The starting design was a nanobody (VHH) directed at an antirestriction protein from Gammaproteobacteria. All structures and binding effects described here were predicted by modelling and are not experimental findings.

Target sequence: MSTAQTLPEFFTRVPKLQRAQTMHQYWGDRCVNLEMFVFSFMNTFNDAYNGGYWDLNITPNDALYISLSTDEPVRLVSPLNYADETMSTDAAGLVLTIYASSYGMNKFPEDAQILETYDKLMEVVGDHPEASKIYRLLD

Starting nanobody sequence: DVQLVESGGGVVQPGGSLRLSCVASGYSVSRLVMGWYRQAPGKEREKVAHILPYDFVLYADSAKGRFTISRDESKNTVYLQMNSLRPEDTAAYYCRAYNLKTRKDYWGQGTLVTVSS

Here is the predicted structure of the unmutated complex.
């Protein structure tokens, strides 16, 4: 029997039965667009990516990001700033969702919900255990 | 290998506009990460704008609202439309292509933009 409590995780995992409702609640009418943007950034940053299931995660400040459902480390290589980092899938998902939200703000500039998502995700990066790697990929 | 030829730089007054062009050969611009960078005298080269293979565009804060990056596949060319130019935009502007498969960078020769009265 374990006697240790793990520290609270950076995120709360959304149950599978609540996925569609949660994605629409947090990302709004553009939720399908944002999801596709995340996948497109994954294709750009990871040359080994071949699809897969993505988990939904809620940050402590109530924002949604998604991450590839895997226990394997994820390597992201940014063509934008040459960062090359291997990280947890959770950290990678945060990076990719931030890039997707940033692009979403450019694509849909009047959508306040996308801006709110971007701002909230950026606000909590510093609390993530892998913050240094995340910041290098975002720079 | 990819070769990049820039043009469109020049001298303009504050508030003016310029359009930079970058003609690529050796590979399709639609398959590359294309970008514009600039370097002012005595400063480090900085990102200005990128256009990714799926037409995702990203701008540096200094460029948002004033500059537009675009791509014309039929001419294998990438543009930077610069409006509302300011003296601090004075720099050499460089076109960059990045091949995601080979992870190689390619740079143009640069074109000088001078914004002064």
């Amino acid at each position: 029997m374990s006697t240790a409590q793990t520290l609270p995780e950076f995120f709360t995992r959304v149950p599978k039965l609540q996925r569609a409702q949660t994605m629409h609640q947090y990302w709004g009418d553009r939720c399908v667009n944002l999801e596709m943007f995340v996948f497109s950034f994954m294709n750009t940053f990871n040359d080994a990516y071949n699809g897969g299931y993505w988990d939904l995660n809620i940050t402590p400040n109530d924002a949604l990001y998604i991450s590839l459902s895997t226990d394997e480390p994820v390597r992201l290589v940014s063509p934008l700033n040459y960062a090359d980092e291997t990280m947890s899938t959770d950290a990678a998902g945060l990076v990719l969702t931030i890039y997707a939200s940033s692009y979403g703000m450019n694509k849909f500039p009047e959508d306040a919900q996308i801006l709110e998502t971007y701002d909230k995700l950026m606000e909590v990066v510093g609390d993530h255990p892998e913050a240094s790697k995340i910041y290098r990929l975002l720079d | 290998d990819v070769q990049l030829v820039e043009s469109g730089g020049g001298v303009v007054q504050p508030g003016g506009s310029l359009r930079l062009s970058c003609v690529a050969s050796g590979y399709s611009v639609s398959r590359l990460v294309m970008g514009w960078y600039r370097q002012a005298p005595g400063k480090e080269r900085e990102k200005v704008a990128h256009i990714l293979p799926y037409d995702f565009v990203l701008y540096a804060d200094s460029a948002k609202g004033r500059f537009t990056i675009s791509r014309d596949e039929s001419k294998n060319t990438v543009y930077l439309q610069m409006n509302s130019l300011r003296p601090e935009d004075t720099a050499a502007y460089y076109c960059r292509a990045y091949n995601l498969k080979t992870r190689k960078d390619y740079w143009g020769q640069g074109t000088l933009v001078t914004v002064s009265s």

Residues are numbered sequentially along each chain rather than by an antibody scheme. Changes always refer to the nanobody, and target residues are identified as such.

CDR2 lay against a helical face of the target, with Leu52 on target Phe41 and Thr44, and Phe56 on target Phe37, Ser40, Phe41 and Tyr103. Val33, His50, Leu58, Tyr98 and Leu100 gathered around the target's Pro79–Leu80 loop. In CDR3, Arg96 and Asp105 hydrogen-bonded to target Tyr82, and Arg103 formed a salt bridge with target Asp47. Each design was compared with the best one so far, called the template.

Val33Ile/Arg103Ala was expected to weaken the complex. Val33 in CDR1 had rested on target Pro79, and Arg103 had paired with target Asp47 while lying near the like-charged Arg75. The variant could not be placed reliably, so either the lost salt bridge or the added bulk at position 33 may have been responsible.

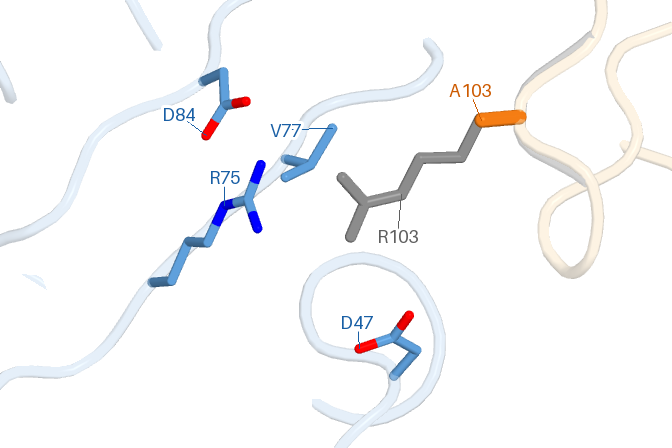
Arg103Ala, overlaid on the template's pose near target Asp47, Arg75 and Val77, with the old side chain gray, the new one orange and target residues blue. Each close-up shows one of several predicted models, with close polar atoms joined by dashes; only those that persist from model to model count as bonds in the text.

The Lys104Arg variant was predicted to bind about as well as the template and was not adopted. This CDR3 lysine had no consistent contact with the target, and arginine preserved its charge, although the variant's pose was uncertain.

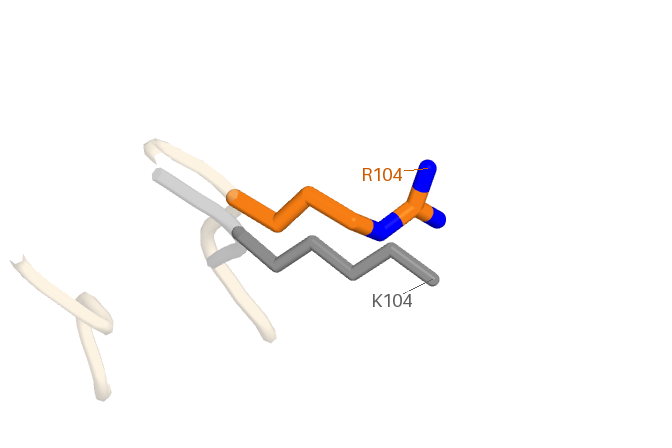
Lys104Arg, with no target residue close enough to be drawn.

Set against Phe56Ile/Leu58Phe/Tyr59Asn/Arg96Gly, the template remained the better predicted binder. Phe56 and Leu58 had both packed against target Phe41, whereas Tyr59 only grazed target Asn106. Glycine at position 96 removed the side chain that bonded to target Tyr82 and the Pro79 backbone. No dependable pose emerged, and the loss could not be assigned to one change.

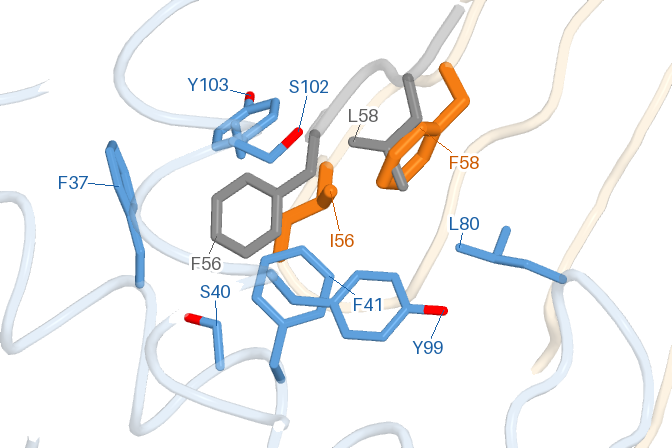
Phe56Ile and Leu58Phe beside target Phe37, Phe41, Leu80 and Tyr103.

Asp105Glu gave a better predicted binder and became the template. Like aspartate, glutamate packed against target Tyr82 and hydrogen-bonded to it, while Arg96 ceased to pack on that ring. The extra methylene may have let the carboxylate meet the tyrosine hydroxyl at a more favorable angle.

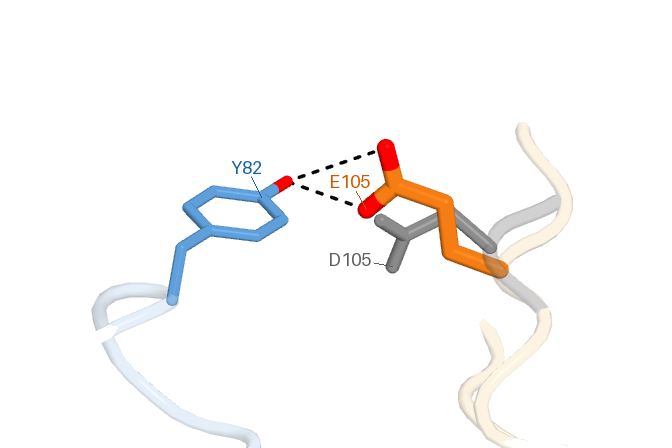
Asp105Glu beside target Tyr82.

After Phe56Pro/Val57Thr, the computed affinity was higher, and both changes were carried forward. Proline kept the packing on target Phe41 and Tyr103 but gave up Phe37 and Ser40. Threonine, like valine, only brushed target Tyr103 and Asn106. The contacts did not explain the gain, though proline may have stiffened CDR2.

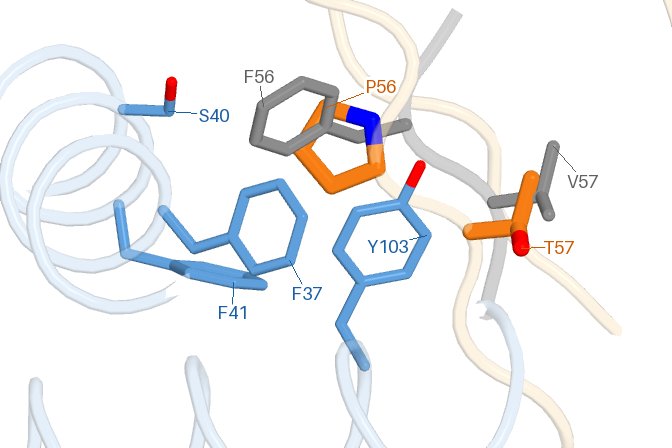
Phe56Pro and Val57Thr near target Phe37, Ser40, Phe41 and Tyr103.

Val33Ile/Glu105Gln was expected to weaken the complex greatly, and its pose was unresolved. Isoleucine enlarged the side chain lying on target Pro79, while glutamine replaced the carboxylate at target Tyr82 with an amide, generally a weaker hydrogen-bond acceptor. Both designs containing Ile33 had now lost ground, but each carried another plausible cause.

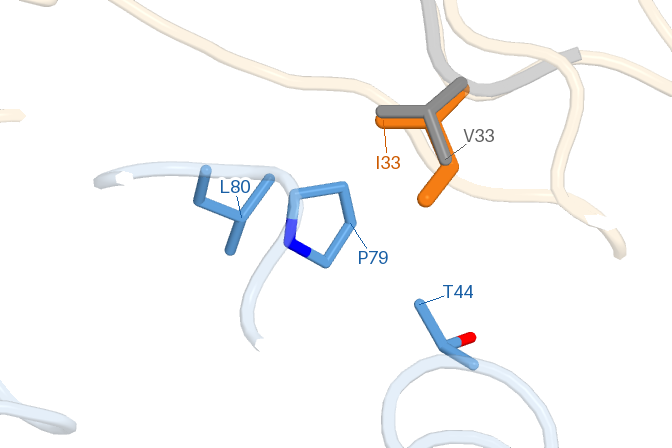
Val33Ile near target Thr44, Pro79 and Leu80.

The Leu52Asn/Thr57Leu variant was predicted to bind far less well and had no reliable placement. Leu52 had covered target Phe41 and Thr44, whereas Thr57 lay at the margin of the interface. Putting a polar amide on that largely nonpolar patch seemed the likelier cause.

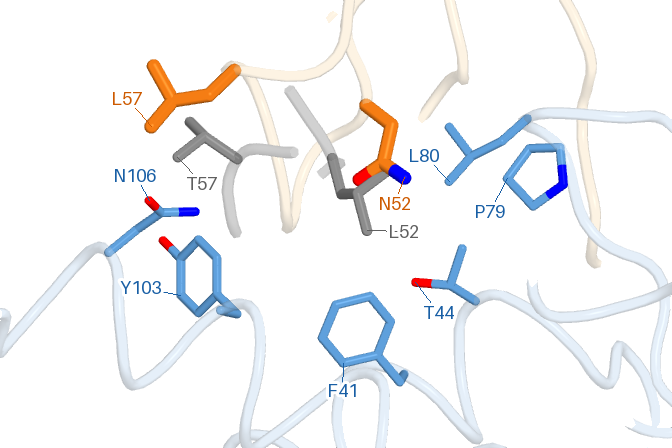
Leu52Asn and Thr57Leu with target Phe41, Thr44, Tyr103 and Asn106.

Tyr54Ile/Tyr59Leu/Arg96Lys/Leu100Tyr left the template much the stronger predicted binder. The two original tyrosines had made only glancing contacts, but Arg96 had bonded to the backbone of target Pro79, and Leu100 had packed against target Thr44 and Pro79. Lysine may have failed to reproduce the arginine's bond, or the new ring may have crowded the site; no trustworthy pose was available to decide.

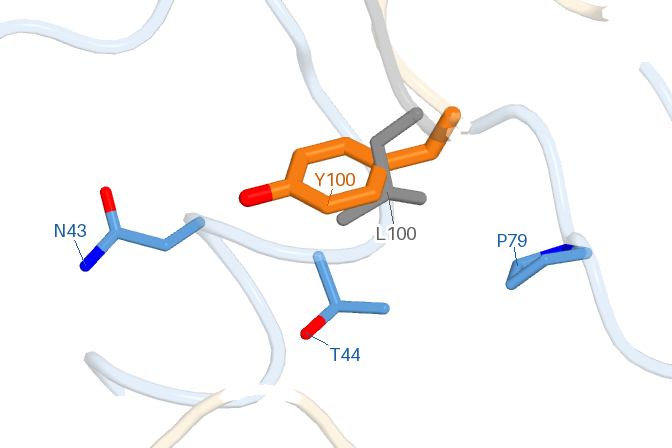
Leu100Tyr, overlaid on the template's pose near target Asn43, Thr44 and Pro79.

Leu52Asn/Pro56Asn was modelled as a far poorer binder, again without a settled pose. Both original side chains had packed on target Phe41, and both were made polar. Together with the earlier Asn52 design, this suggested that the aromatic patch needed nonpolar cover.

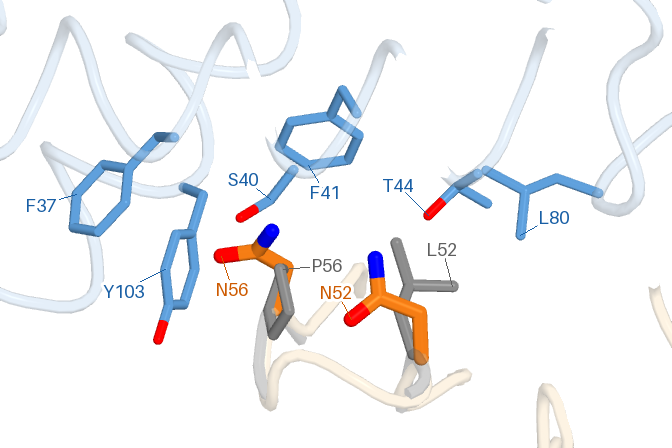
Leu52Asn and Pro56Asn, overlaid on the template's pose near target Phe41, Thr44 and Tyr103.

With Pro53Leu/Leu100Thr, the predicted affinity rose, and this design became the template. Pro53 in CDR2 had made no lasting contact, whereas Leu53 packed on target Thr44 and formed a backbone hydrogen bond to it. The smaller Thr100 left target Pro79 and only skimmed Thr44 and Asp47. Framework Lys47 and CDR3 Lys101 gained bonds to the backbones of target Leu80 and Asp47, respectively, while Asp55 lost its backbone bond to target Tyr103. The new contacts plausibly outweighed those lost, although neither change was tested alone.

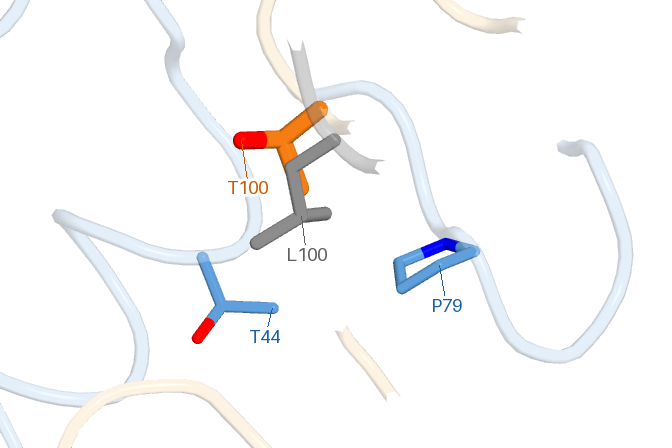
Leu100Thr beside target Thr44 and Pro79.

Ser28Pro/Tyr54Glu was expected to leave the strength of the complex about unchanged and was not retained. Position 28 in CDR1 had no regular target contact in either form. Glu54 kept the tyrosine's packing on target Ser40 and Asn43 and added hydrogen bonds to both. That gain may have been offset in CDR3, where Arg96 lost its bond to target Tyr82 and Arg103 its salt bridge to target Asp47.

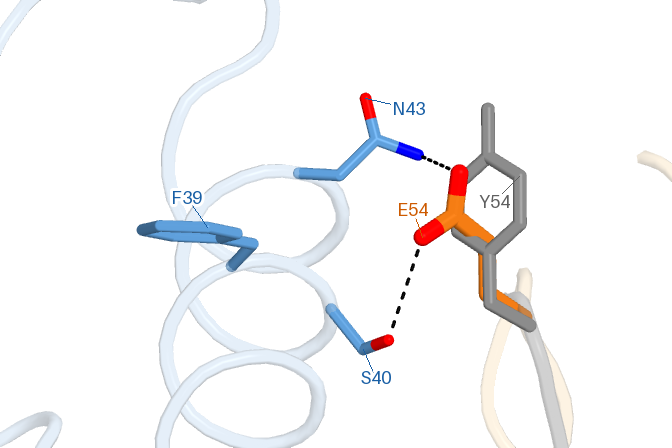
Tyr54Glu near target Phe39, Ser40 and Asn43.

The Leu53Ser/Asp55Leu/Lys101Asn/Glu105Tyr variant was predicted to bind much more weakly and could not be positioned with confidence. Asp55 had been peripheral, but the other changes removed the leucine on target Thr44, the lysine bonded to the target Asp47 backbone and the carboxylate at target Tyr82. Any of these could have contributed.

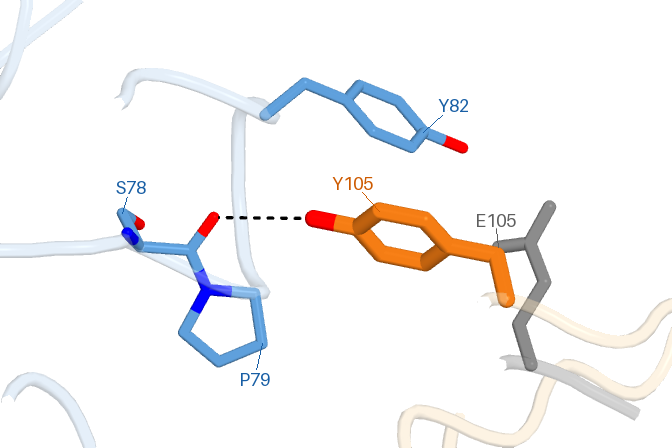
Glu105Tyr near target Ser78, Pro79 and Tyr82.

Against Val33Trp/Pro56Met/Thr57Leu/Arg103Glu, the template was by far the better predicted binder. The variant's pose was undetermined, but tryptophan may have been too large for the space at target Pro79, and Glu103 replaced the salt-bridge partner of target Asp47 with a like charge. The effects of Met56 at the aromatic patch and Leu57 at the margin could not be separated from these.

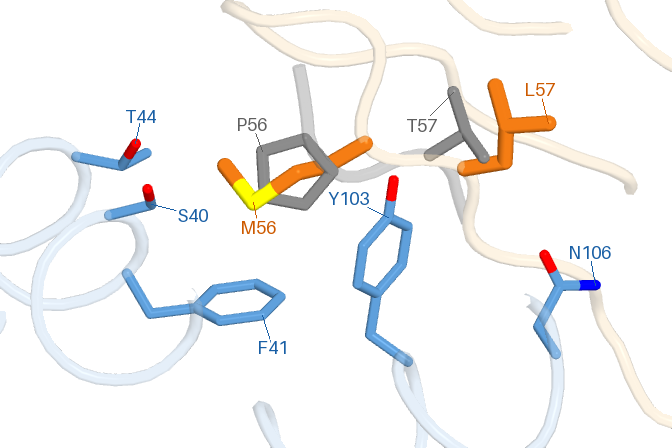
Pro56Met and Thr57Leu near target Ser40, Phe41, Tyr103 and Asn106.

Arg31Lys/Tyr54Glu/Pro56Ile/Arg103His was a better predicted binder and became the template. Position 31 in CDR1 remained without stable target contact. Glu54 packed on target Ser40 and hydrogen-bonded to Asn43, and Ile56 preserved the proline's packing on target Ser40, Phe41 and Tyr103. His103 exchanged the salt bridge for a hydrogen bond to target Asp47, packed on Asp47 and Val77, and removed the like-charge pairing with target Arg75. That relief may have helped, but no change was isolated. Ile56 had also appeared in an earlier losing design, so its presence did not by itself decide the outcome.

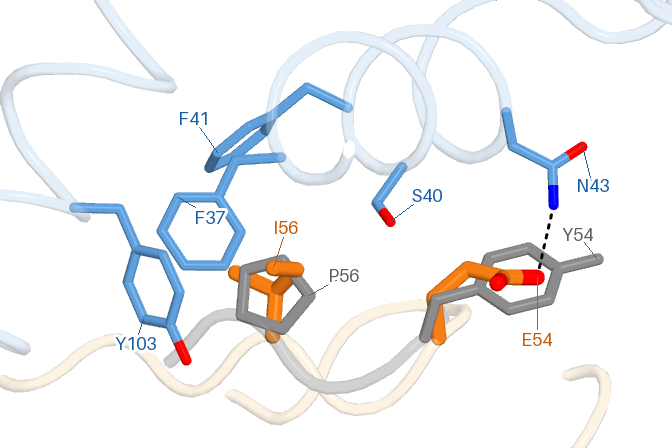
Pro56Ile and Tyr54Glu with target Ser40, Phe41, Asn43 and Tyr103.

After Thr100Ile, the computed affinity was about the same, and threonine was kept. Isoleucine extended the packing from target Thr44 to Asp47, but His103 lost both its hydrogen bond and its packing there. The two nanobody residues appeared to compete for the same spot.

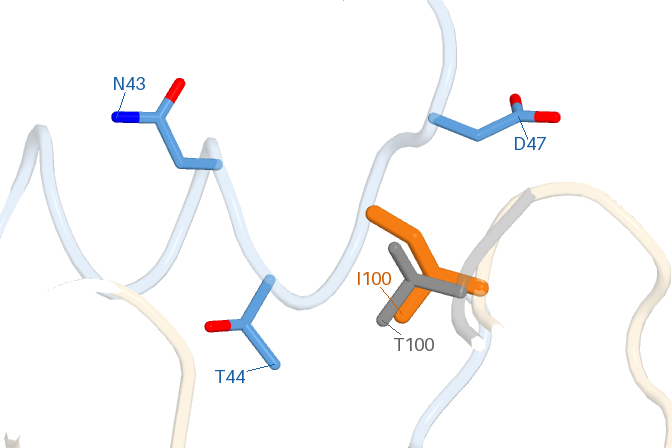
Thr100Ile near target Asn43, Thr44 and Asp47.

Asp55Asn/Tyr98Glu was expected to weaken the complex and was set aside. Position 55 still only grazed target Tyr103, and position 98 in CDR3 still packed on target Pro79, so the contacts did not account for the loss. Aromatic rings generally stack well on proline, however, and a carboxylate may have been a poor substitute.

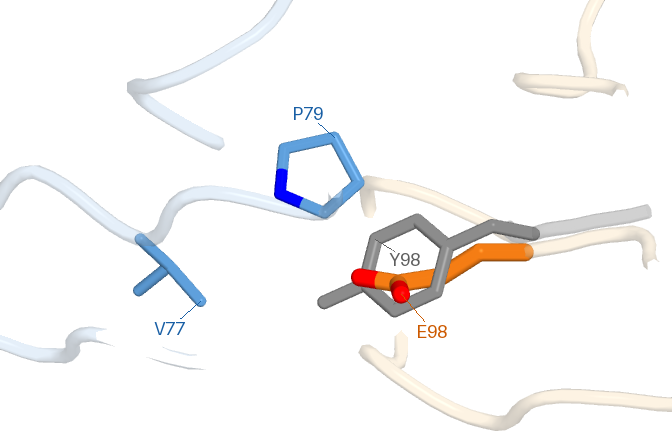
Tyr98Glu beside target Val77 and Pro79.

The Glu54Leu/His103Arg variant was predicted to bind less well than the template. Leu54 packed on target Ser40 and Asn43 but lost the hydrogen bond to Asn43. Arg103 restored both the salt bridge to target Asp47 and the closeness to target Arg75, while Thr100 stopped packing on target Thr44. Regaining the salt bridge thus seemed insufficient to offset the other effects.

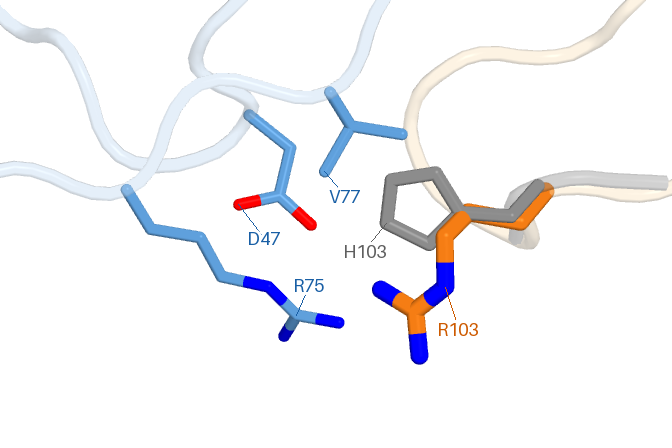
His103Arg near target Asp47, Arg75 and Val77.

The best design overall differed from the start by Arg31Lys/Pro53Leu/Tyr54Glu/Phe56Ile/Val57Thr/Leu100Thr/Arg103His/Asp105Glu. It was predicted to bind far better than the starting nanobody, and its interface was modelled with confidence.

Final nanobody sequence: DVQLVESGGGVVQPGGSLRLSCVASGYSVSKLVMGWYRQAPGKEREKVAHILLEDITLYADSAKGRFTISRDESKNTVYLQMNSLRPEDTAAYYCRAYNTKTHKEYWGQGTLVTVSS

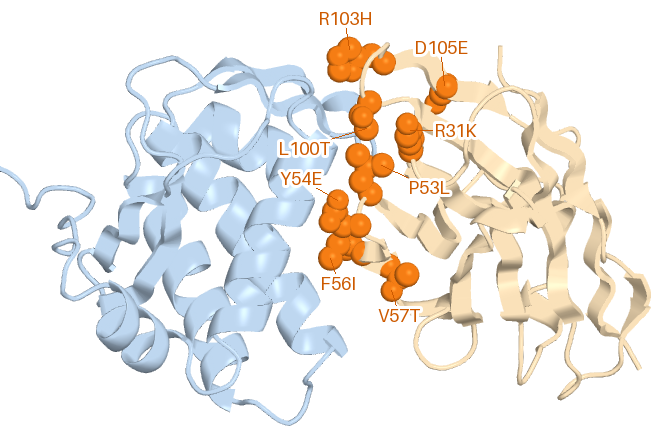
The final complex, with the target pale blue, the nanobody pale orange and side chains that differ from the start as orange spheres.

The predictions favored nonpolar cover for the target's Phe41, Thr44 and Tyr103, supplied by Leu52, Leu53 and isoleucine or proline at position 56. The target's Pro79–Leu80 loop was held by packing from Val33, His50, Leu58 and Tyr98, and by hydrogen bonds from Lys47 and Arg96 to its backbone. At the polar edges, the preferred design placed Glu54 at target Asn43, Lys101 and His103 at target Asp47, and Glu105 at target Tyr82, the only improvement shown by a single change. Position 100 accepted threonine or isoleucine about equally.

The predictions disfavored designs with asparagine over target Phe41, a larger residue at position 33, no arginine at 96, glutamate at 98, alanine or glutamate at 103, or no carboxylate at 105. Each of these was seen only alongside other changes, so they stand as cautions rather than individually established effects.